Client: My target is a bacterial HNH domain-containing protein: MSPAPKQGEGGARCELCGREQPLTFHHLIPKRNHRKGAFQRRFSKEEMRRRGLMLCRLCHRQLHKTFSERELGLTLNTKEAILEHPEVQRFLAWARKQR

The starting nanobody, numbered sequentially along its chain, is: QVQLQESGGGLVQAGGSLRLSCAASERISSSLAVGWFRQAPGREREFLAQIVGRLGSTYYAESVKDRTTISRDNAKNTVYLEMNNLNADDTGIYFCAAARLSPGDPYELEEYWGQGTQVTVSS

A model of the two together, with the target as the first chain:
Amino acid sequence: MSPAPKQGEGGARCELCGREQPLTFHHLIPKRNHRKGAFQRRFSKEEMRRRGLMLCRLCHRQLHKTFSERELGLTLNTKEAILEHPEVQRFLAWARKQR
Amino acid sequence: QVQLQESGGGLVQAGGSLRLSCAASERISSSLAVGWFRQAPGREREFLAQIVGRLGSTYYAESVKDRTTISRDNAKNTVYLEMNNLNADDTGIYFCAAARLSPGDPYELEEYWGQGTQVTVSS
């Protein structure tokens, strides 16, 4: 496992829950999609590699537990789409109260 | 199973706008991603924009995002593309396309394509 990214001085916040935590990179289009024709028709390889969010492990793990990589890449491939999803909203209400 | 019908193509003056419609044969559910592609003569098909999700999350190709709007009217099962400030490079066939997870296999996608509508930009 790669080392957690070094936190900025009190400024590194999870892009979903807002808590200051060690962050990991979430591909908005997860890697299993990158060789599939439907995704290659919509996104360049470089774009698929670069587009992501910096999330705490709790939020990152929850996304992959809640949604398949296909669903994440097809329907939840923007920050706004993720934040608007009812399952995510329910989780974030709880997560924001955690330390 | 999803049938898509484009309309609104035709001849447009340079500097003008296109406004295309894509009517779907079924309800556009929150899990159906609907978008637009185009193909200019001699070039590969190019993604333009997509709309998906309960509230209509949008995504645009970088090359056109500053002058393009995709929108959706779920009551009419219709997705719209508006593009402004057209030039000759915008000439081509515009296709509506949709994708969703296969109902019986979450690792597979179903893709549906319209027949395309020609847009020609004159100077």

Where does it sit?

Consultant: On a mostly helical surface, including target R41, R42, R70 and L74. All structures and binding effects here come from a model, with no experiment behind them.

Client: Would Q to W at position 50 and L to Q at position 101 be worth keeping?

Consultant: No, predicted binding declines sharply. In the baseline, our best design so far, CDR2's Q50 hydrogen-bonds to target R42 and CDR3's L101 rests against target R70 and E71. The variant has no reliable pose, so its contacts are unknown.

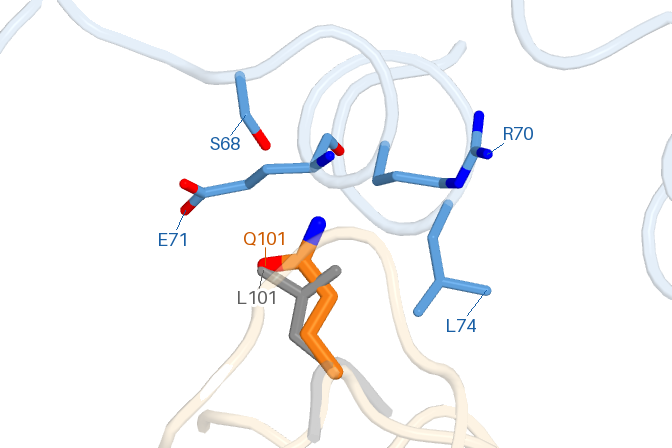
L to Q at position 101, overlaid on the baseline pose near target R70 and E71, with the old side chain gray, the new orange and target residues blue. Only one of the repeated predictions is pictured each time, with dashes for its possible hydrogen bonds; the discussion ignores those that don't recur across predictions.

Client: Estimate the effect of Y to N at position 59 and E to V at position 111.

Consultant: Likely a severe impairment, with no dependable placement. CDR2's Y59 contacts target F43, E47 and R51, while CDR3's E111 forms salt bridges with target R41 and R42. Valine cannot supply that charge.

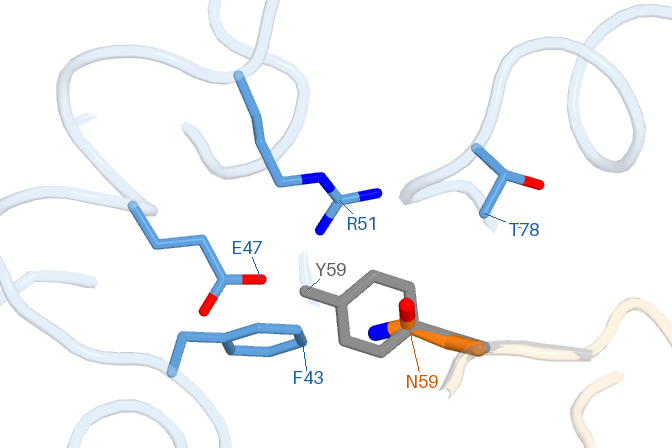
Y to N at position 59, overlaid near target F43, E47 and R51.

Client: Do S to N at position 57 and L to R at position 101 weaken or strengthen association?

Consultant: They are predicted to weaken it greatly, leaving the pose uncertain. CDR2's S57 hydrogen-bonds to target T78, and an arginine at 101 might repel target R70.

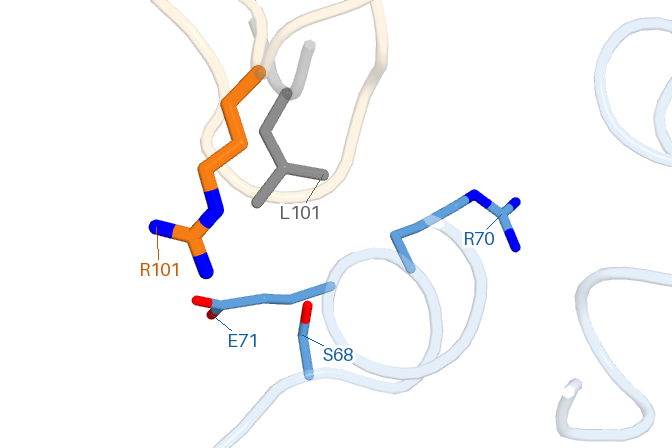
L to R at position 101, overlaid near target R70 and E71.

Client: Should I keep L to M at position 101 and P to D at position 106?

Consultant: No, modelled binding falls steeply, without a credible pose. CDR3's P106 only grazes target S68 and R70, but replacing proline may loosen the loop.

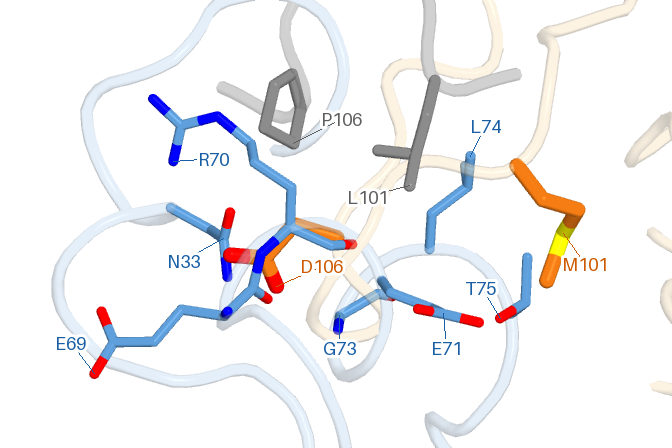
L to M at position 101 and P to D at position 106, overlaid near target R70 and E71.

Client: What is your estimate for Q to W at position 50 and E to I at position 111?

Consultant: Likely far poorer binding, and no settled pose. Both original side chains make polar contacts with target R42, which bulky hydrophobic replacements probably cannot reproduce.

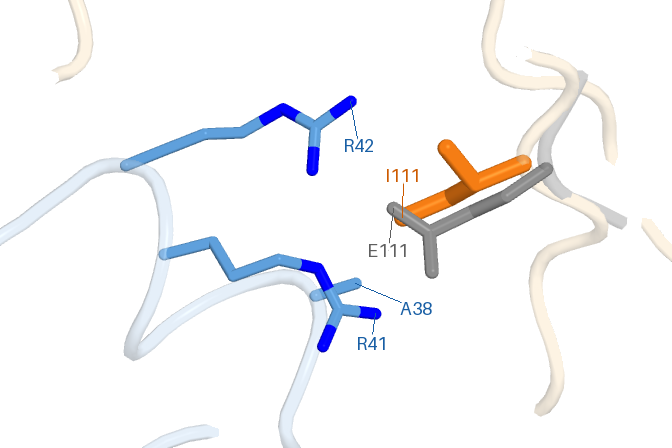
E to I at position 111, overlaid near target R41 and R42.

Client: Is association weaker or stronger with R to A at position 100 and E to W at position 111?

Consultant: Much weaker, the model predicts, with no trustworthy placement. CDR3's R100 only brushes target L74, so I suspect the loss of E111's charge.

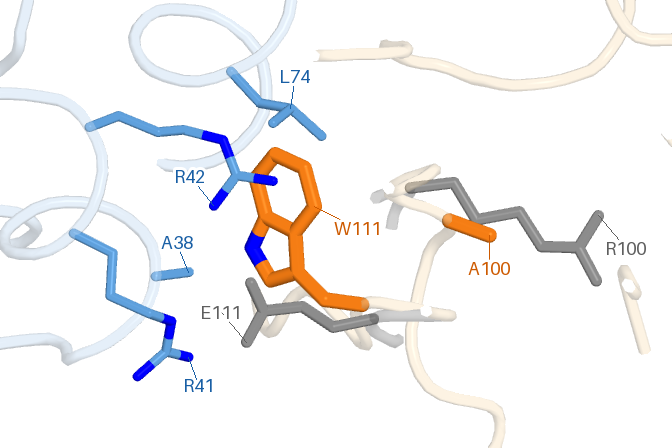
R to A at position 100 and E to W at position 111, overlaid near target R41, R42 and L74.

Client: Are Y to H at position 59 and Y to D at position 107 worth adopting?

Consultant: Yes, predicted binding improves, and this becomes the baseline. H59 stays against target F43, giving up E47 and R51 but hydrogen-bonding to R42's backbone. CDR3's D107 keeps the backbone hydrogen bond to target R70, and its charge may suit that arginine. Binder S57 slips off target A81. Either edit could drive the gain.

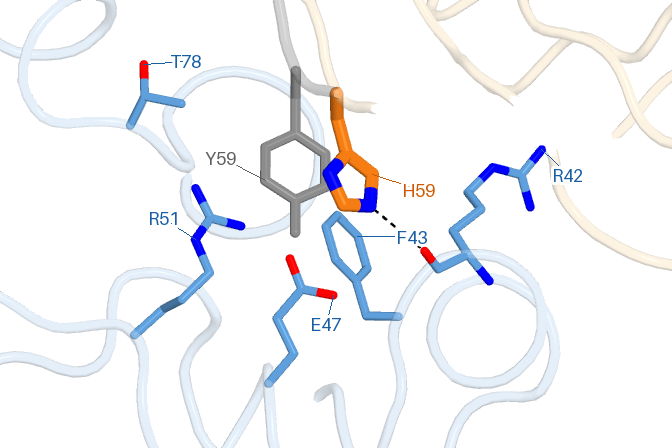
Y to H at position 59, beside target R42, F43 and E47.

Client: Estimate how V to W at position 52 and P to L at position 106 affect binding.

Consultant: They likely impair it badly. CDR2's V52 touches target T75; tryptophan adds N77, T78 and a hydrogen bond to T75's backbone. L106 just skims target R70. The added contacts don't explain the decline.

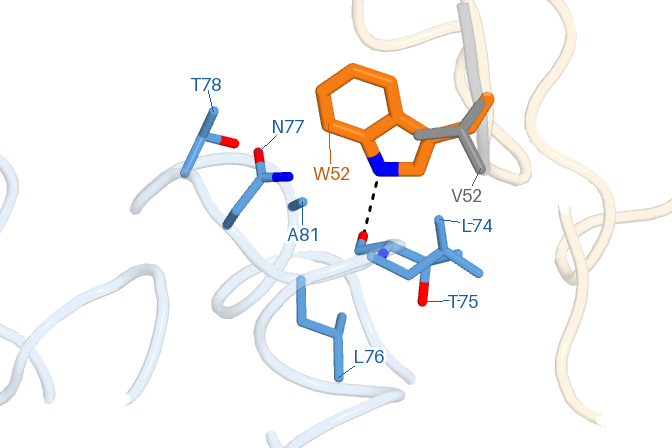
V to W at position 52, beside target T75, N77 and T78.

Client: Do L to F at position 101 and E to Y at position 111 loosen or tighten association?

Consultant: They loosen it greatly in the prediction, and the pose is unresolved. Phenylalanine may crowd target R70 and E71, while tyrosine lacks the charge for R41 and R42.

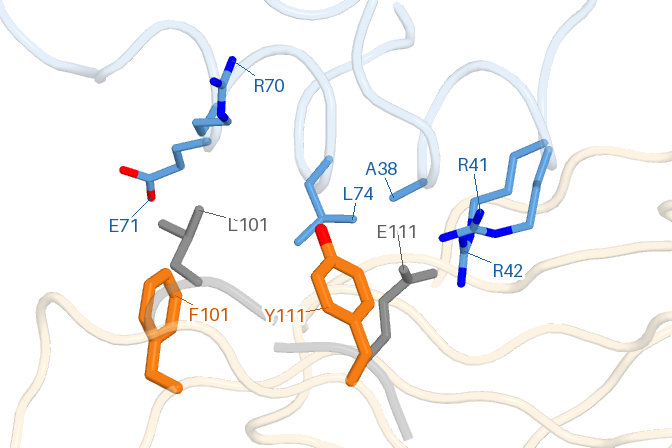
L to F at position 101 and E to Y at position 111, overlaid near target R41, R42 and R70.

Client: Would you keep H to Y at position 59 and D to F at position 107?

Consultant: No, predicted binding drops heavily. Y59 regains target E47 and R51 but loses the bond to R42's backbone. F107 still bonds to target R70 through its backbone, so the missing charge may matter, though this round cannot separate the edits.

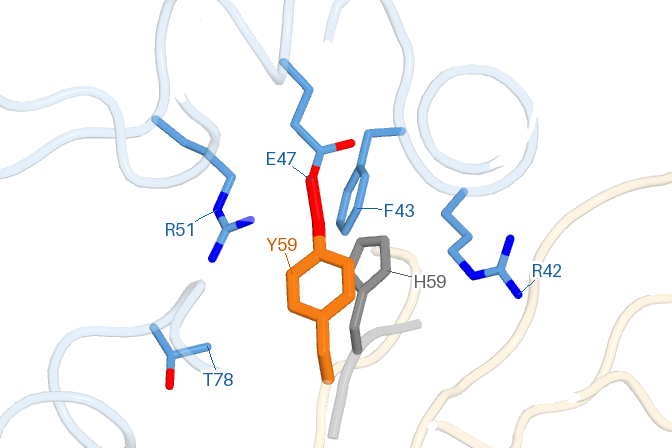
H to Y at position 59, beside target R42, F43 and E47.

Client: And your estimate for S to T at position 57 and E to L at position 108?

Consultant: They likely maintain binding, so the baseline stands. Serine and threonine both barely reach target T78 and A81, and CDR3's 108 loses only a faint contact with target K36.

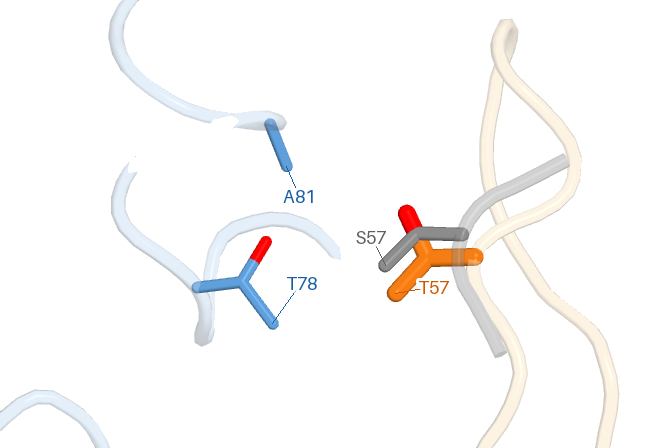
S to T at position 57, beside target T78 and A81.

Client: Do L to Y at position 101 and E to Y at position 111 weaken or strengthen association?

Consultant: The model has it far weaker, with no convincing pose. As before, a ring may fit poorly against target R70 and E71, and E111's salt bridges are forfeited.

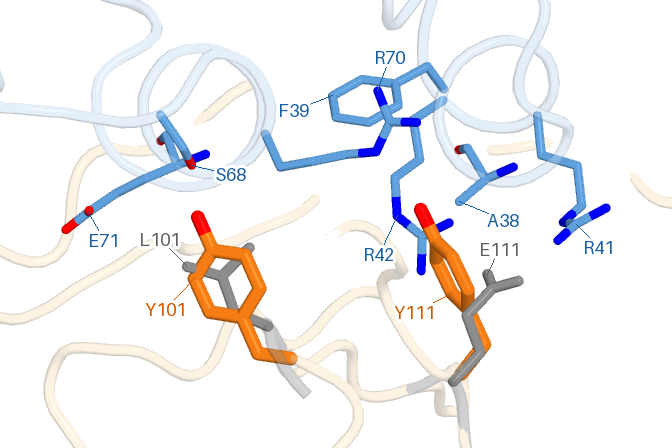
L to Y at position 101 and E to Y at position 111, overlaid near target R41, R42 and R70.

Client: Are Q to A at position 50 and H to Y at position 59 worth keeping?

Consultant: No, expected binding declines sharply and placement is uncertain. Both original residues hydrogen-bond to target R42, so this may remove two anchors at once.

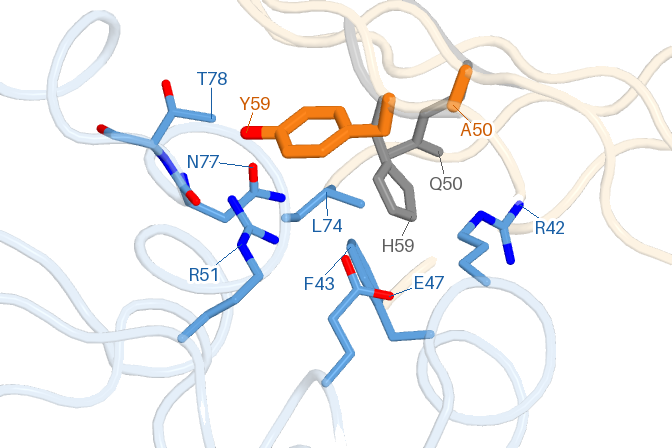
Q to A at position 50 and H to Y at position 59, overlaid near target R42 and F43.

Client: Estimate the effect of A to Y at position 98 and L to M at position 109.

Consultant: They likely impair binding. In CDR3, position 98 loses its slight touch on target R42, while methionine extends 109's reach from target F39 to A38 and R70. Binder L101 and P106 gain contacts too, so the contacts leave the decline unexplained.

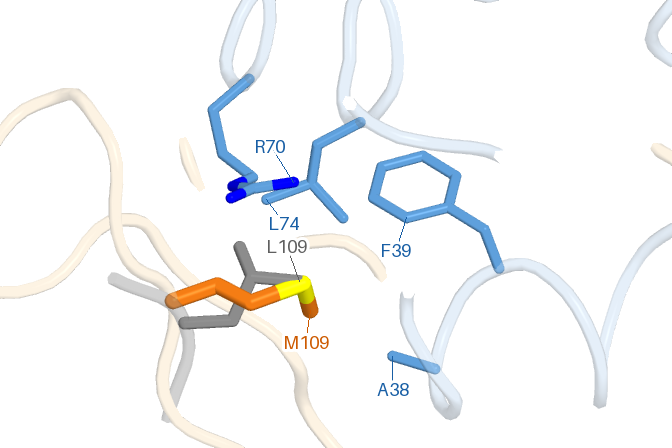
L to M at position 109, beside target A38, F39 and R70.

Client: Is association weaker or stronger with A to Q at position 98 and P to T at position 106?

Consultant: Weaker, by prediction. Position 98 loses light contact with target R42, and 106 with S68 and R70. Alanine and proline may matter more for shaping CDR3.

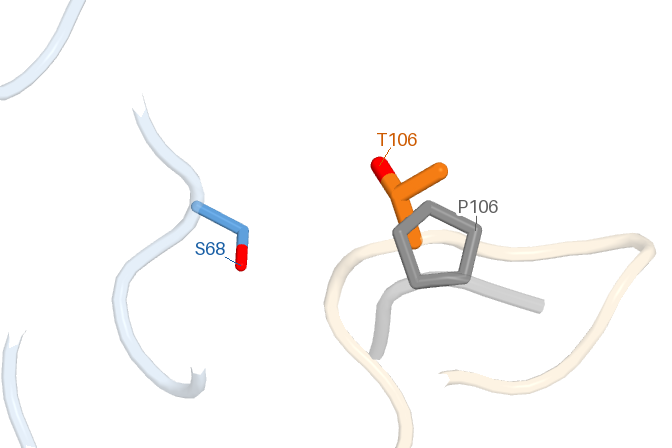
P to T at position 106, near target S68.

Client: Should I adopt A to G at position 33 and L to N at position 101?

Consultant: No, computed binding falls steeply, with no reliable pose. CDR1's A33 meets target L74, and L101 meets R70 and E71. Both edits remove nonpolar surface, plausibly loosening that packing.

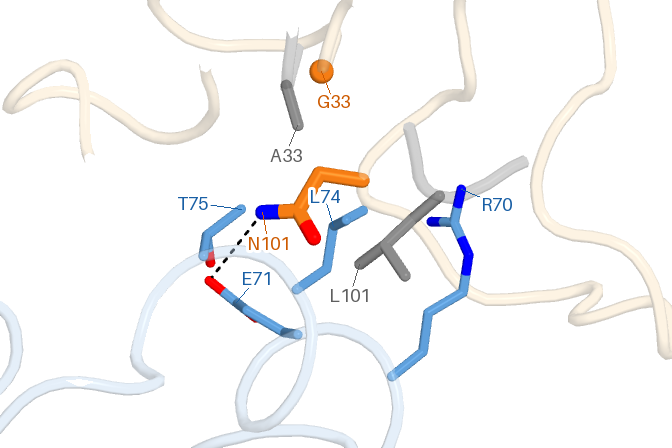
A to G at position 33 and L to N at position 101, near target R70, E71 and L74.

Client: Your estimate for A to W at position 99 and L to K at position 101?

Consultant: Likely a large impairment, and the pose is doubtful. CDR3's A99 lies just within reach of target R42 and L74. Tryptophan may overfill that space, and lysine brings positive charge near target R70.

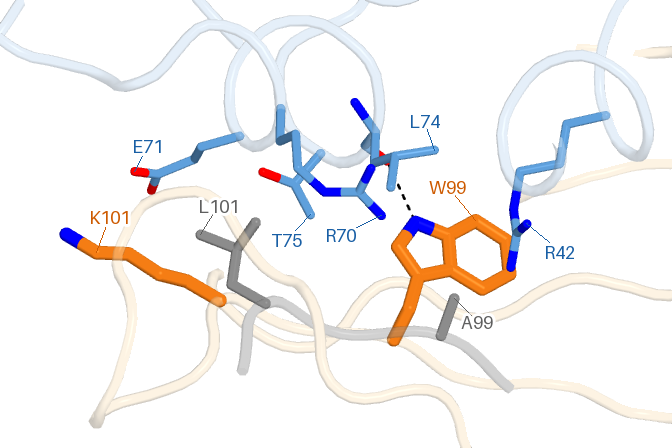
A to W at position 99 and L to K at position 101, near target R42, R70 and L74.

Client: Do L to F at position 55 and L to W at position 109 weaken or strengthen association?

Consultant: They are predicted to weaken it greatly. CDR2's 55 stays against target E84, while W109 spreads from target F39 to K36, A38 and L74. The contacts give no clear cause, though bulk may strain the fit.

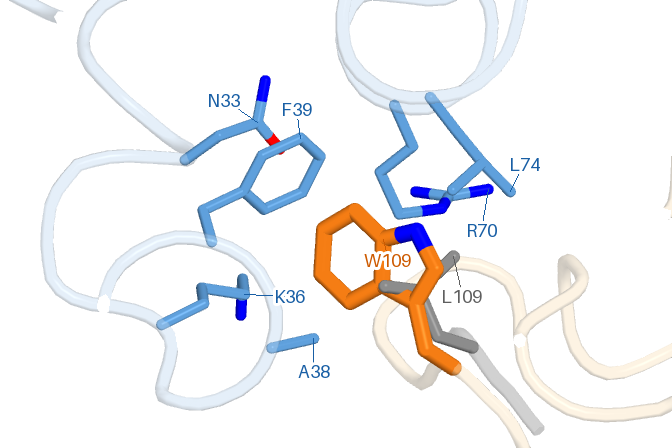
L to W at position 109, beside target K36, A38, F39 and L74.

Client: Would A to L at position 99 and L to I at position 101 be worth keeping?

Consultant: Yes, predicted binding improves, giving a new baseline. L99 nestles against target A38, R42 and L74, plausibly filling space alanine leaves empty, and I101 holds onto R70 and E71. Binder D107 gains a salt bridge to target R70, and L109 reaches K36, while binder A33 loses target L74 and E111 loses A38. Neither edit is tested alone.

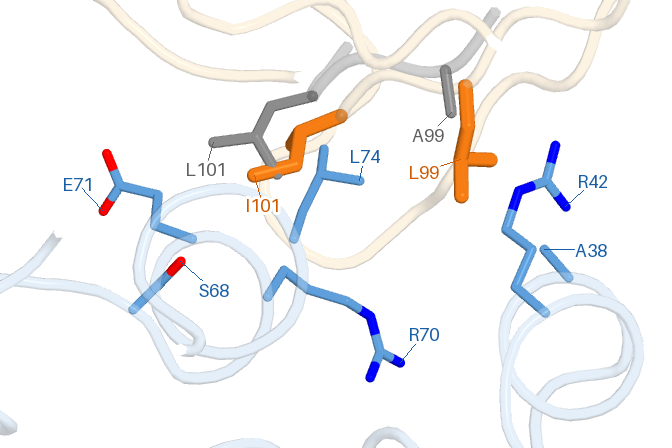
A to L at position 99 and L to I at position 101, beside target A38, R42, R70 and L74.

Client: Which design is best overall?

Consultant: That one, carrying H59, L99, I101 and D107. Its predicted binding is far better than the start's, with a confidently modelled interface: QVQLQESGGGLVQAGGSLRLSCAASERISSSLAVGWFRQAPGREREFLAQIVGRLGSTHYAESVKDRTTISRDNAKNTVYLEMNNLNADDTGIYFCAALRISPGDPDELEEYWGQGTQVTVSS

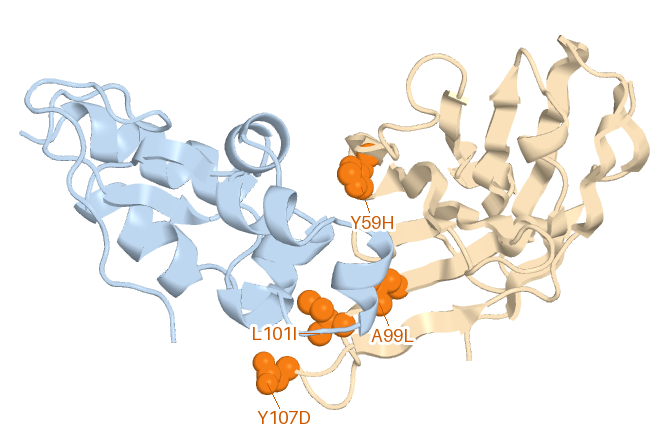
The final complex, target pale blue and binder pale orange, with side chains changed from the start as orange spheres.

Client: What does this target want from a binder?

Consultant: The predictions favor acidic side chains facing its basic ones: binder E111 with target R41 and R42, D107 with R32 and R70, and E108 with K36, although 108 appears replaceable in an earlier baseline. Target R42 is the hub, hydrogen-bonded by binder Q50 and H59 and flanked by framework F37 and F47. Medium aliphatic side chains suit binder 99, 101 and 109, covering target A38, F39, R70, E71 and L74.

The predictions argue against removing E111's charge, replacing Q50 or P106, enlarging A98, putting polar or aromatic residues at 101, and placing tryptophan at 52, 99 or 109. Every edit comes paired, so these individual preferences remain inferences.